The starting design was a 68-residue helical minibinder that laid its first two helices, and the loop between them, against an Lrp/AsnC family transcriptional regulator from Oscillatoriales. All structures and binding outcomes described here were computed rather than measured.

Target sequence: MKDNTFLLIQTDLDSRKVTGSLSKIANVIWVSPIYGPAHIVAYLESDGPAEMEEVIEEIRARRYIKAVDSRPCKVIPGYHDEPGVKFTKAVRACLMINVDYHTLKERDLVAFLKEKPYSVQVRACWGPSDTIALIEADNNEDLRNIVCDEIKIYEGVKSLSTRVCYKMG

Starting binder sequence: MTKKEEVRKELKEFLESSRLMKEMNSSSDSKDEFFSFLFHIDMYKQLFLDAGGTEEEFDSILSELLSQ

Co-folded model of the target and the binder:
């Protein structure tokens, strides 16, 4: 069974160079420098929790890595998680979302987001964030509209925090 | 494009993303956001100086971009 984790990483080197180094690790499915908070977001995959722990420990041991905050993904019974991460648009973001459990179950938010054309990867997680979504947009205004006019207002979304990726070219 | 011009462009993109995130995010720990903002500004300053710029040039550029 595959194990997945998002990482928020702090570094004291140029985050683009660190991103390049981390991308060479086989378990790193996707990694990007972000405008903050934190410096880098990564999505990892392993063949189990022991391998995941080893990879995260290896990352933490690198001299220029100052902190690694992990967000382990959970398996939702009856849902097949899409493999990989494939962006096709210039603006990219990682959304960390909490739900009001009395109004919205995290699996229902995951199902809602997975249906959206802007969603690249959507996972339920073991706190502090209930759901993490990788989304894409054509430009900053499109991203704002997606987040503010659709996701944030979805009934039961309690809070949302965004990590916007460095814009490519 | 010169290295200084590249840094200016990247700083502009950072500032635009910061404004965007303020619009999109829920209330959160503003201390972490503030320190992250300062860290990124310092990083762009160092890149600008490494590219042959001066601190006064950087401060002027930053002031201009913040006023937009």
């Amino acid at each position: 069974m595959k194990d997945n984790t998002f990482l928020l990483i702090q570094t004291d080197l140029d985050s683009r160079k660190v991103t390049g180094s981390l991308s060479k690790i086989a378990n790193v499915i996707w990694v990007s420098p972000i405008y903050g908070p934190a410096h880098i977001v990564a999505y990892l995959e392993s063949d189990g929790p022991a391998e995941m722990e080893e990879v995260i420990e290896e990352i933490r041991a690198r001299r220029y890595i100052k902190a690694v905050d992990s967000r382990p993904c959970k398996v939702i019974p009856g849902y097949h998680d899409e493999p990989g991460v494939k962006f096709t648009k210039a603006v990219r973001a990682c959304l960390m979302i909490n739900v009001d459990y009395h109004t919205l179950k995290e699996r229902d938010l995951v199902a809602f987001l997975k249906e959206k054309p802007y969603s690249v990867q959507v996972r339920a997680c073991w706190g502090p964030s209930d759901t993490i979504a990788l989304i894409e947009a054509d430009n900053n205004e499109d991203l704002r509209n997606i987040v503010c006019d659709e996701i944030k207002i979805y009934e039961g979304v309690k809070s949302l925090s965004t990590r916007v990726c460095y814009k490519m070219g | 494009m010169t290295k200084k011009e590249e840094v200016r462009k990247e700083l502009k993109e950072f500032l635009e993303s910061s404004r965007l995130m303020k619009e999109m995010n829920s209330s959160s720990d503003s201390k972490d956001e503030f320190f992250s903002f300062l860290f990124h500004i310092d990083m762009y300053k160092q890149l600008f100086l490494d590219a042959g710029g001066t601190e006064e040039e950087f401060d002027s550029i930053l002031s201009e971009l913040l006023s937009q």

On the binder's first helix, Phe14, Ser17 and Met21 gathered around target Tyr35, while Leu20 and Met24 rested against the target helix bearing Arg144. Binder Glu10 and Glu23 formed salt bridges with target Arg16 and Arg144, respectively. The loop hydrogen-bonded to a target strand at Leu160 and Thr162, and the second helix covered the target stretch from Ile34 to His39. Each step altered the current lead, the best binder up to that point, and was judged against it.

The run began with Ser18Tyr, at a first-helix position with no persistent target contact. Binding of this variant was expected to stay level with the starting design. The tyrosine found no partner either, so its ring probably had nothing to contribute. The serine stayed.

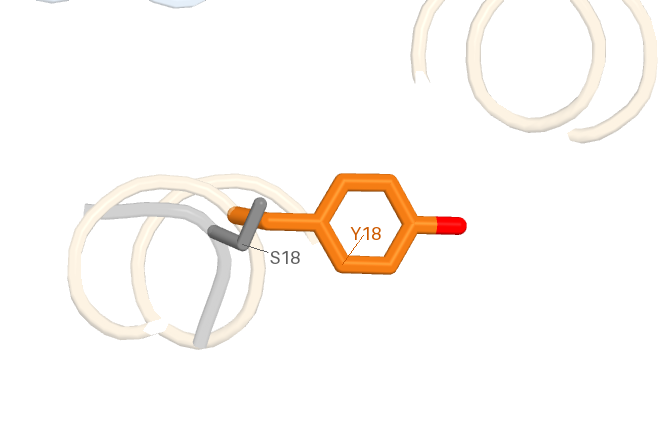
Ser18Tyr, with the old side chain gray and the new one orange; target residues, blue in the close-ups, are too distant to appear here. Here and below, any dashes link polar atoms that lie close in one sampled model; the text follows the consensus of the predictions, so the two can differ.

Next came Glu33Leu/Phe39Met/Tyr44His, all on the second helix. Binder Phe39 had packed against target His39, while Glu33 grazed target Pro37 and Tyr44 grazed target Tyr35 and Tyr166. This variant was predicted to bind less tightly than the current lead. Met39 still reached target His39, but Leu33 and His44 held no lasting contact. Giving up two large aromatic rings may have thinned the interface, although no single substitution can be blamed. The set was dropped.

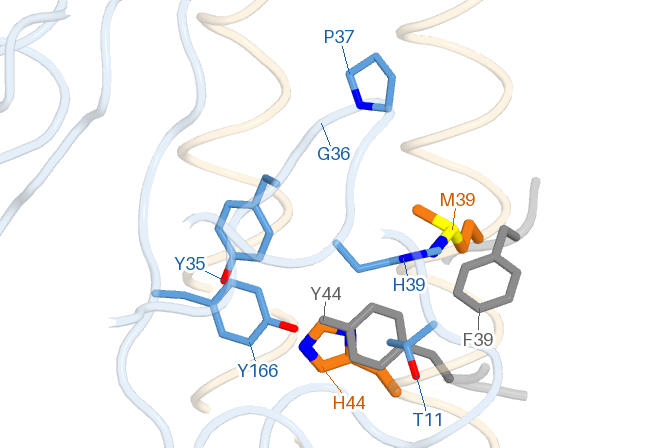
Phe39Met and Tyr44His, near target Tyr35, Pro37, His39 and Tyr166.

Ser17Val replaced a small polar side chain lying against target Tyr35 and Val164. Predicted binding went up. Valine kept the same partners, and the likely advantage was a nonpolar surface in place of a hydroxyl between an aromatic ring and an aliphatic side chain. This variant became the current lead.

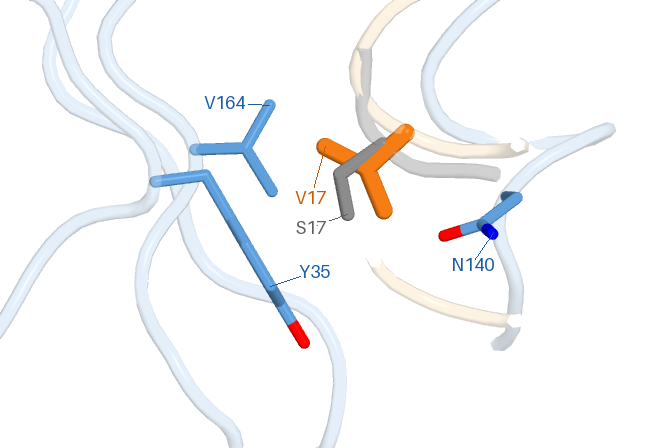
Ser17Val among target Tyr35, Asn140 and Val164.

In Glu10Tyr/Glu13His/Glu33Asp, the first glutamate had been paired with target Arg16, the second had brushed target Tyr35 and Lys167, and the third had brushed target Pro37. The upshot was that modelled binding deteriorated sharply. Tyr10 only skimmed the arginine, and His13 and Asp33 stayed peripheral. The lost salt bridge was a plausible cause, perhaps compounded by removing another acid near target Lys167. None of these was kept.

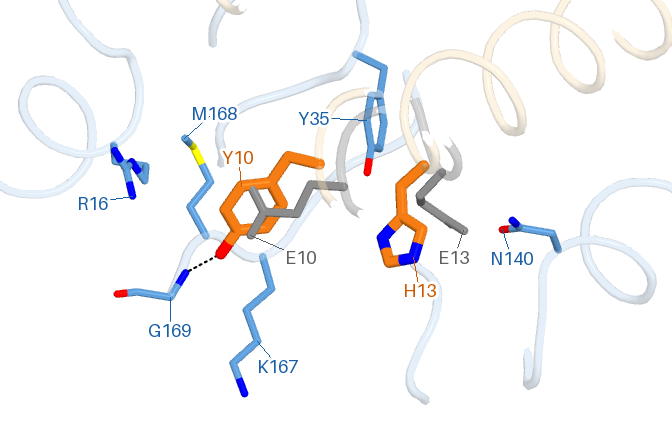
Glu10Tyr and Glu13His, with target Arg16, Tyr35 and Lys167.

Glu23Val changed the binder's salt-bridge partner for target Arg144, a residue that also made a backbone hydrogen bond with target Lys152. With this substitution, binding was expected to remain about where it was. Valine packed against the arginine and preserved the backbone bond, so either the charge pair was worth little or the packing made up for it. The current lead retained Glu23.

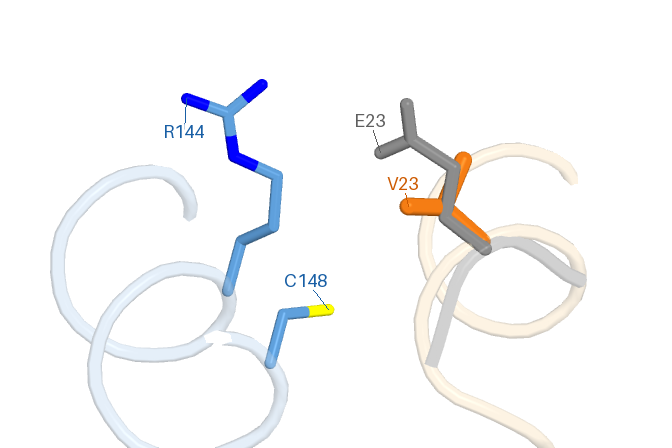
Glu23Val beside target Arg144 and Cys148.

Glu10Asp/Phe14Leu/Ser36Ala involved the binder residues contacting target Arg16, Tyr35 and Pro37, respectively. The variant was predicted to bind more tightly than the current lead. Asp10 maintained the salt bridge, Leu14 still packed on target Tyr35, and Ala36 lay lightly along the target loop from Tyr35 to Ala38. Elsewhere, binder Asp29 gained a hydrogen bond to target Ser161 and binder Asp32 met target Pro37. Smaller side chains may have let the helices seat better, but the credit belongs to the set, and all three were carried forward.

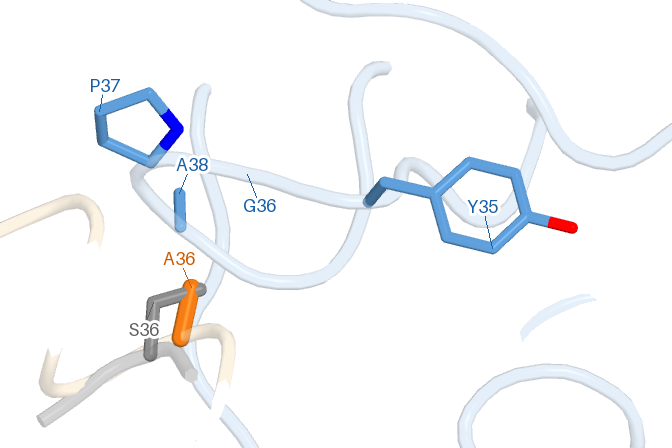
Ser36Ala against target Tyr35, Gly36, Pro37 and Ala38.

Ser26Val lay in the binder's loop, where the serine hydrogen-bonded to the backbone of target Leu160 through both its main chain and its side chain. Binding went down in the prediction. Valine kept the main-chain bond and packed against target Lys152, Ser159 and Leu160, but it had no hydroxyl to offer, and binder Met24 and Asn25 lost contacts nearby. A small polar residue seemed to suit this exposed backbone better, and Ser26 was retained.

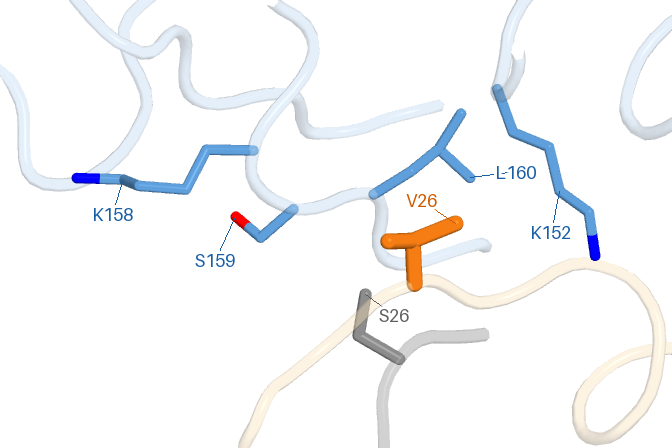
Ser26Val, with target Lys152, Ser159 and Leu160.

Val17Ala/Met24Ile/Phe39Trp spanned both helices. Val17 had sat on target Tyr35 and Val164, Met24 on target Leu143, Arg144, Val147, Cys148 and Thr162, and Phe39 on target Thr11, Ser15 and His39. Here the result was an improvement in predicted binding. Ala17 kept its partners, while Ile24 covered a smaller patch of target Arg144, Val147 and Cys148, and binder Leu20 picked up target Leu143. Trp39 added a hydrogen bond to the backbone of target Thr11, something a phenylalanine ring cannot donate. That bond is an attractive explanation, though it was not tested alone. This became the current lead.

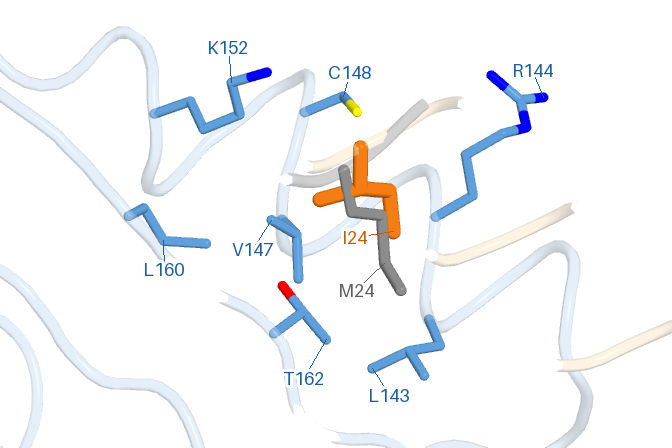
Met24Ile, with target Leu143, Arg144, Val147, Cys148 and Thr162.

Ile24Trp then enlarged the side chain resting on target Arg144, Val147 and Cys148. Binding of this variant was expected to decrease relative to the current lead. Tryptophan reached target Leu143 and Thr162 as well, but binder Leu20 lost its hold on that same leucine. The bulky ring may have crowded the site despite touching more of it, and isoleucine stayed.

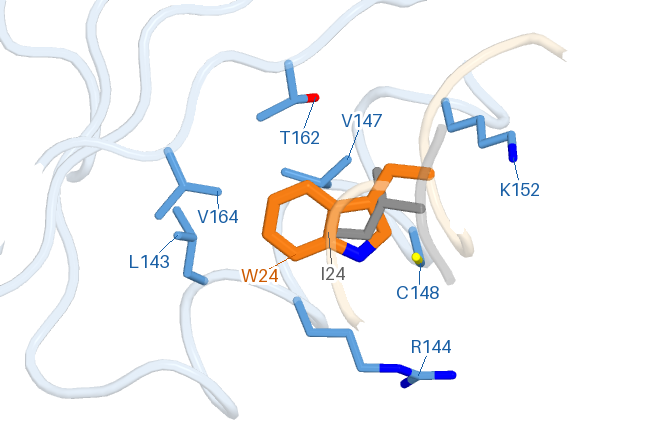
Ile24Trp among target Leu143, Arg144, Val147, Cys148 and Thr162.

In Leu20Met/Glu23Ala/Glu33Asp, Leu20 had packed on target Asn140, Leu143 and Arg144, Glu23 had paired with that arginine, and Glu33 now leaned on target Pro37. The variant was modelled as a weaker binder than the current lead. Met20 traded the arginine for target Val164, Ala23 could not form the salt bridge, and Asp33 hardly reached the proline. Binder Trp39 also lost its hydrogen bond to target Thr11. Since valine at 23 had been tolerated, the missing charge alone seemed an unlikely explanation. The set was discarded.

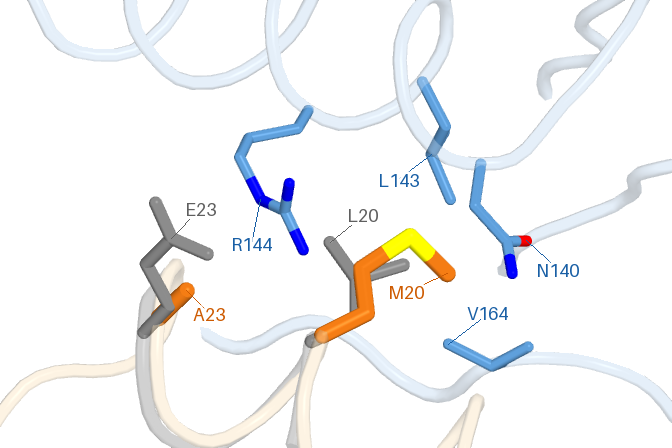
Leu20Met and Glu23Ala, with target Asn140, Leu143, Arg144 and Val164.

Phe48Leu altered a second-helix residue that had no regular contact with the target. Predicted binding stayed put. Leucine was equally remote, which presumably explains the indifference, and the substitution was not adopted.

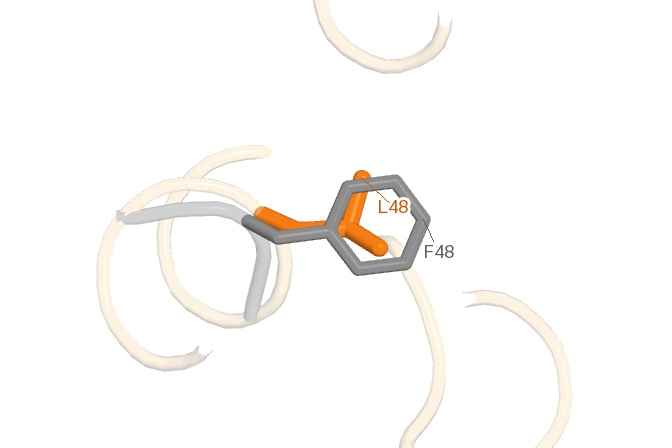
Phe48Leu, with no target residue near enough to be drawn.

Glu23Leu/Ala36Val/Tyr44Val replaced the partner of target Arg144, the alanine skimming the target's Pro37 loop, and a tyrosine by now hydrogen-bonded to target Tyr166. The outcome was a large deterioration in computed binding. Leu23 made only glancing contacts, Val36 pressed on target Pro37, and Val44 lost touch with the target. Binder Asp32 left the proline and the Trp39 bond to target Thr11 disappeared, suggesting that the branched residue at 36 may have displaced the second helix, though the other substitutions could have contributed. The current lead stood.

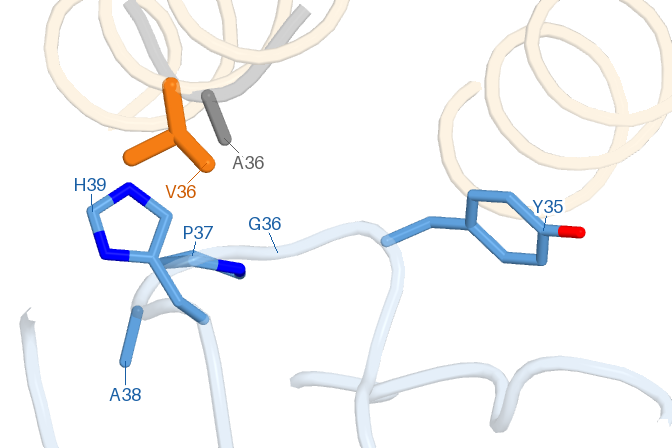
Ala36Val beside target Gly36, Pro37 and Ala38.

Glu13Asp shortened an acid that only brushed target Tyr35 and Lys167. Binding was expected to stay level with the current lead. Aspartate still grazed the tyrosine but no longer the lysine, a contact that apparently mattered little. Glu13 remained.

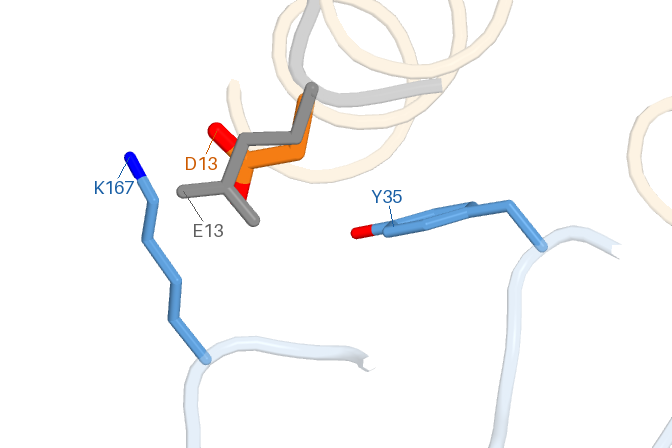
Glu13Asp, with target Tyr35 and Lys167.

Leu14Gln/Asp32Pro/Leu66Gln changed residues packed on target Tyr35 and Pro37, along with a third-helix leucine away from the interface. This variant was predicted to bind far less tightly than the current lead. Gln14 stayed on the tyrosine and hydrogen-bonded to its backbone, Pro32 made only faint contact with target Pro37, and Gln66 made none. Binder Glu33 came off the proline, and Trp39 lost target Thr11 altogether. Proline may have distorted the second helix, and the glutamines may have cost hydrophobic burial at the interface or within the binder. All were rejected.

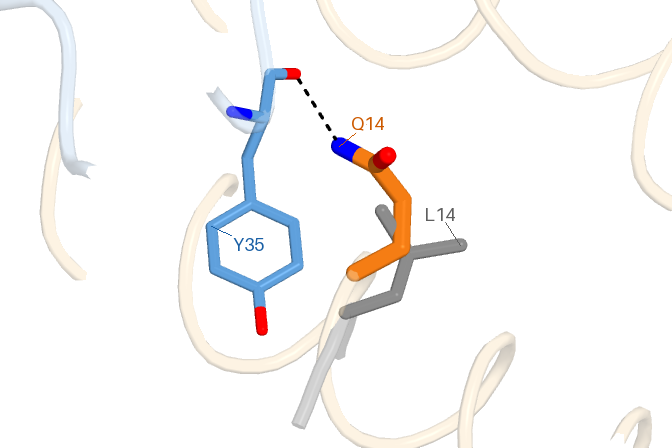
Leu14Gln against target Tyr35.

Leu20Ile moved the branch point of a side chain lying on target Asn140, Leu143 and Arg144. Modelled binding scarcely moved. Isoleucine packed only on the asparagine, so the other contacts were apparently dispensable here. The leucine was kept.

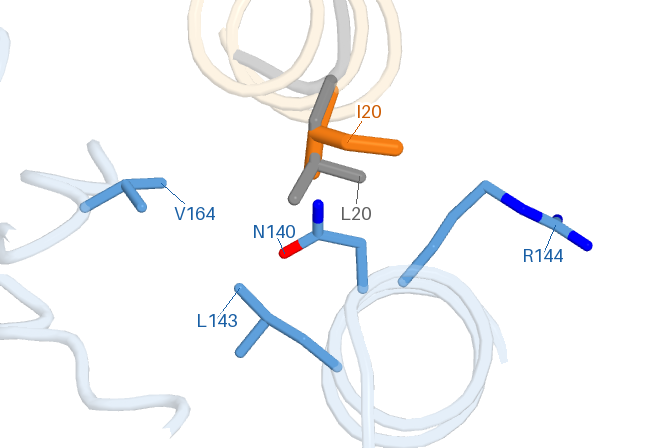
Leu20Ile, with target Asn140, Leu143, Arg144 and Val164.

In Asn25Gln/Asp29Glu/Glu33Phe, the asparagine had packed on target Ser161 and Thr162 and hydrogen-bonded to the threonine, Asp29 had bonded to that serine, and Glu33 had rested on target Pro37. On balance, predicted binding held steady. Gln25 lost its contacts, but Glu29 kept the hydrogen bond and added packing on the serine, while Phe33 covered target Gly36 and Pro37. Gains and losses may have cancelled, and the current lead was unchanged.

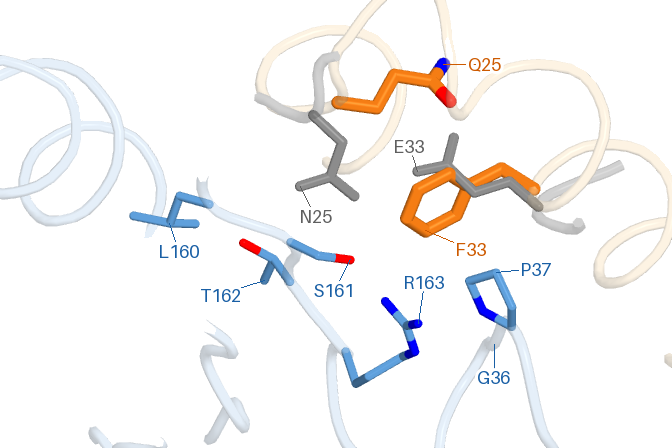
Asn25Gln and Glu33Phe, with target Gly36, Pro37, Ser161 and Thr162.

Ala17Leu/Asp32Phe/Tyr44Glu altered the alanine on target Tyr35 and Val164, the aspartate on target Pro37, and the tyrosine bonded to target Tyr166. With these in place, binding was expected to fall far below that of the current lead. Leu17 extended to target Tyr166, Phe32 had no stable partner, and Glu44 formed a salt bridge with target Arg16 instead. Binder Leu20 and Asn25 both lost contacts, as might happen if the larger leucine had wedged the first helix outward, though its effect was not isolated. The set was not kept.

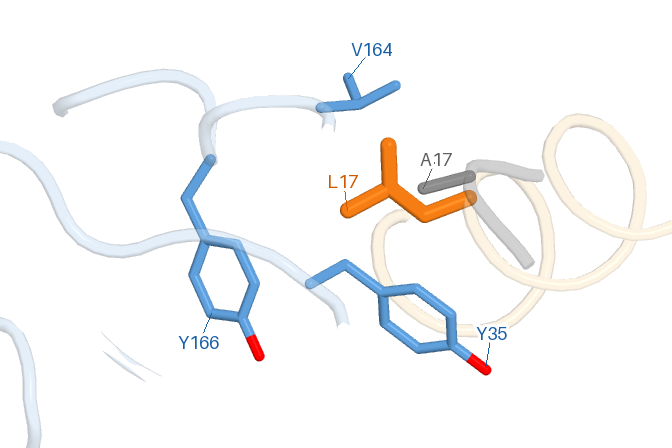
Ala17Leu among target Tyr35, Val164 and Tyr166.

Ala17Thr/Ile24Met/Met43Ile revisited the sites on target Tyr35 and Val164 and on target Arg144, Val147 and Cys148, and replaced a methionine touching target Asp14. The result was a steep decline in predicted binding. Thr17 kept the same neighbors, Met24 regained its broader footprint, and Ile43 shifted to target Asp12, Leu13 and His39, while binder Trp39 lost its bond to target Thr11. Methionine at 24 had served in earlier leads, so suspicion falls more on the hydroxyl returning to 17 or the branched residue near Trp39. This set, too, was dropped.

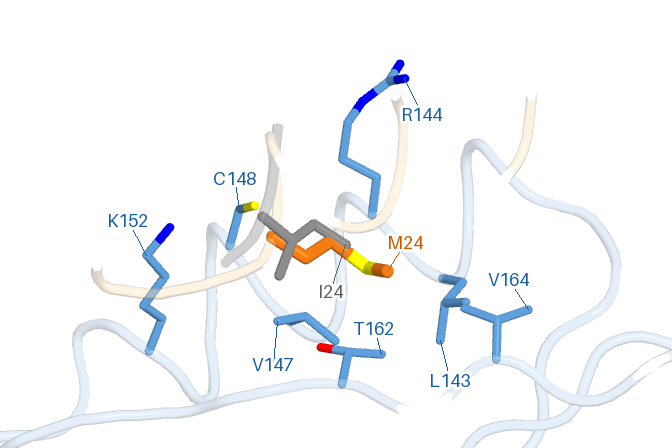
Ile24Met, with target Leu143, Arg144, Val147, Cys148 and Thr162.

The best design overall was therefore the one reached with Val17Ala/Met24Ile/Phe39Trp. It differed from the start by Glu10Asp/Phe14Leu/Ser17Ala/Met24Ile/Ser36Ala/Phe39Trp and was predicted to bind far better, with a confidently modelled interface.

Final binder sequence: MTKKEEVRKDLKELLEASRLMKEINSSSDSKDEFFAFLWHIDMYKQLFLDAGGTEEEFDSILSELLSQ

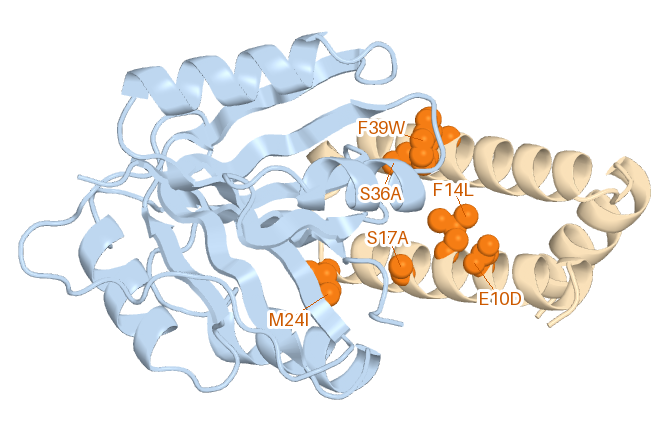
The final complex, with the target pale blue, the binder pale orange, and side chains that differ from the start shown as orange spheres.

For this target, the predictions favor a first helix with compact nonpolar side chains: leucine at binder position 14 on target Tyr35, alanine or valine at 17 between target Tyr35 and Val164, and leucine or isoleucine at 20 and isoleucine at 24 against the target's Arg144 helix. They favor an acid at 10 for target Arg16, whereas the charge at 23 appeared optional. Serine suited loop position 26 beside the target backbone. On the second helix, the preferred combination was alanine at 36 over the target's Pro37 loop, tryptophan at 39 bonding to the backbone of target Thr11, and tyrosine at 44 by target Tyr166. Binder Met21 and His40 also lay on target Tyr35 but were never varied, and the substitutions tried alone at 13, 18 and 48 made little difference.

The clearest things to avoid are tryptophan at 24 and valine at 26, each of which lowered predicted binding on its own despite touching more of the target. Leucine or threonine at 17, valine at 36, proline at 32, and loss of the acid at 10 or the tyrosine at 44 also look unfavorable, though that evidence comes only from combined substitutions.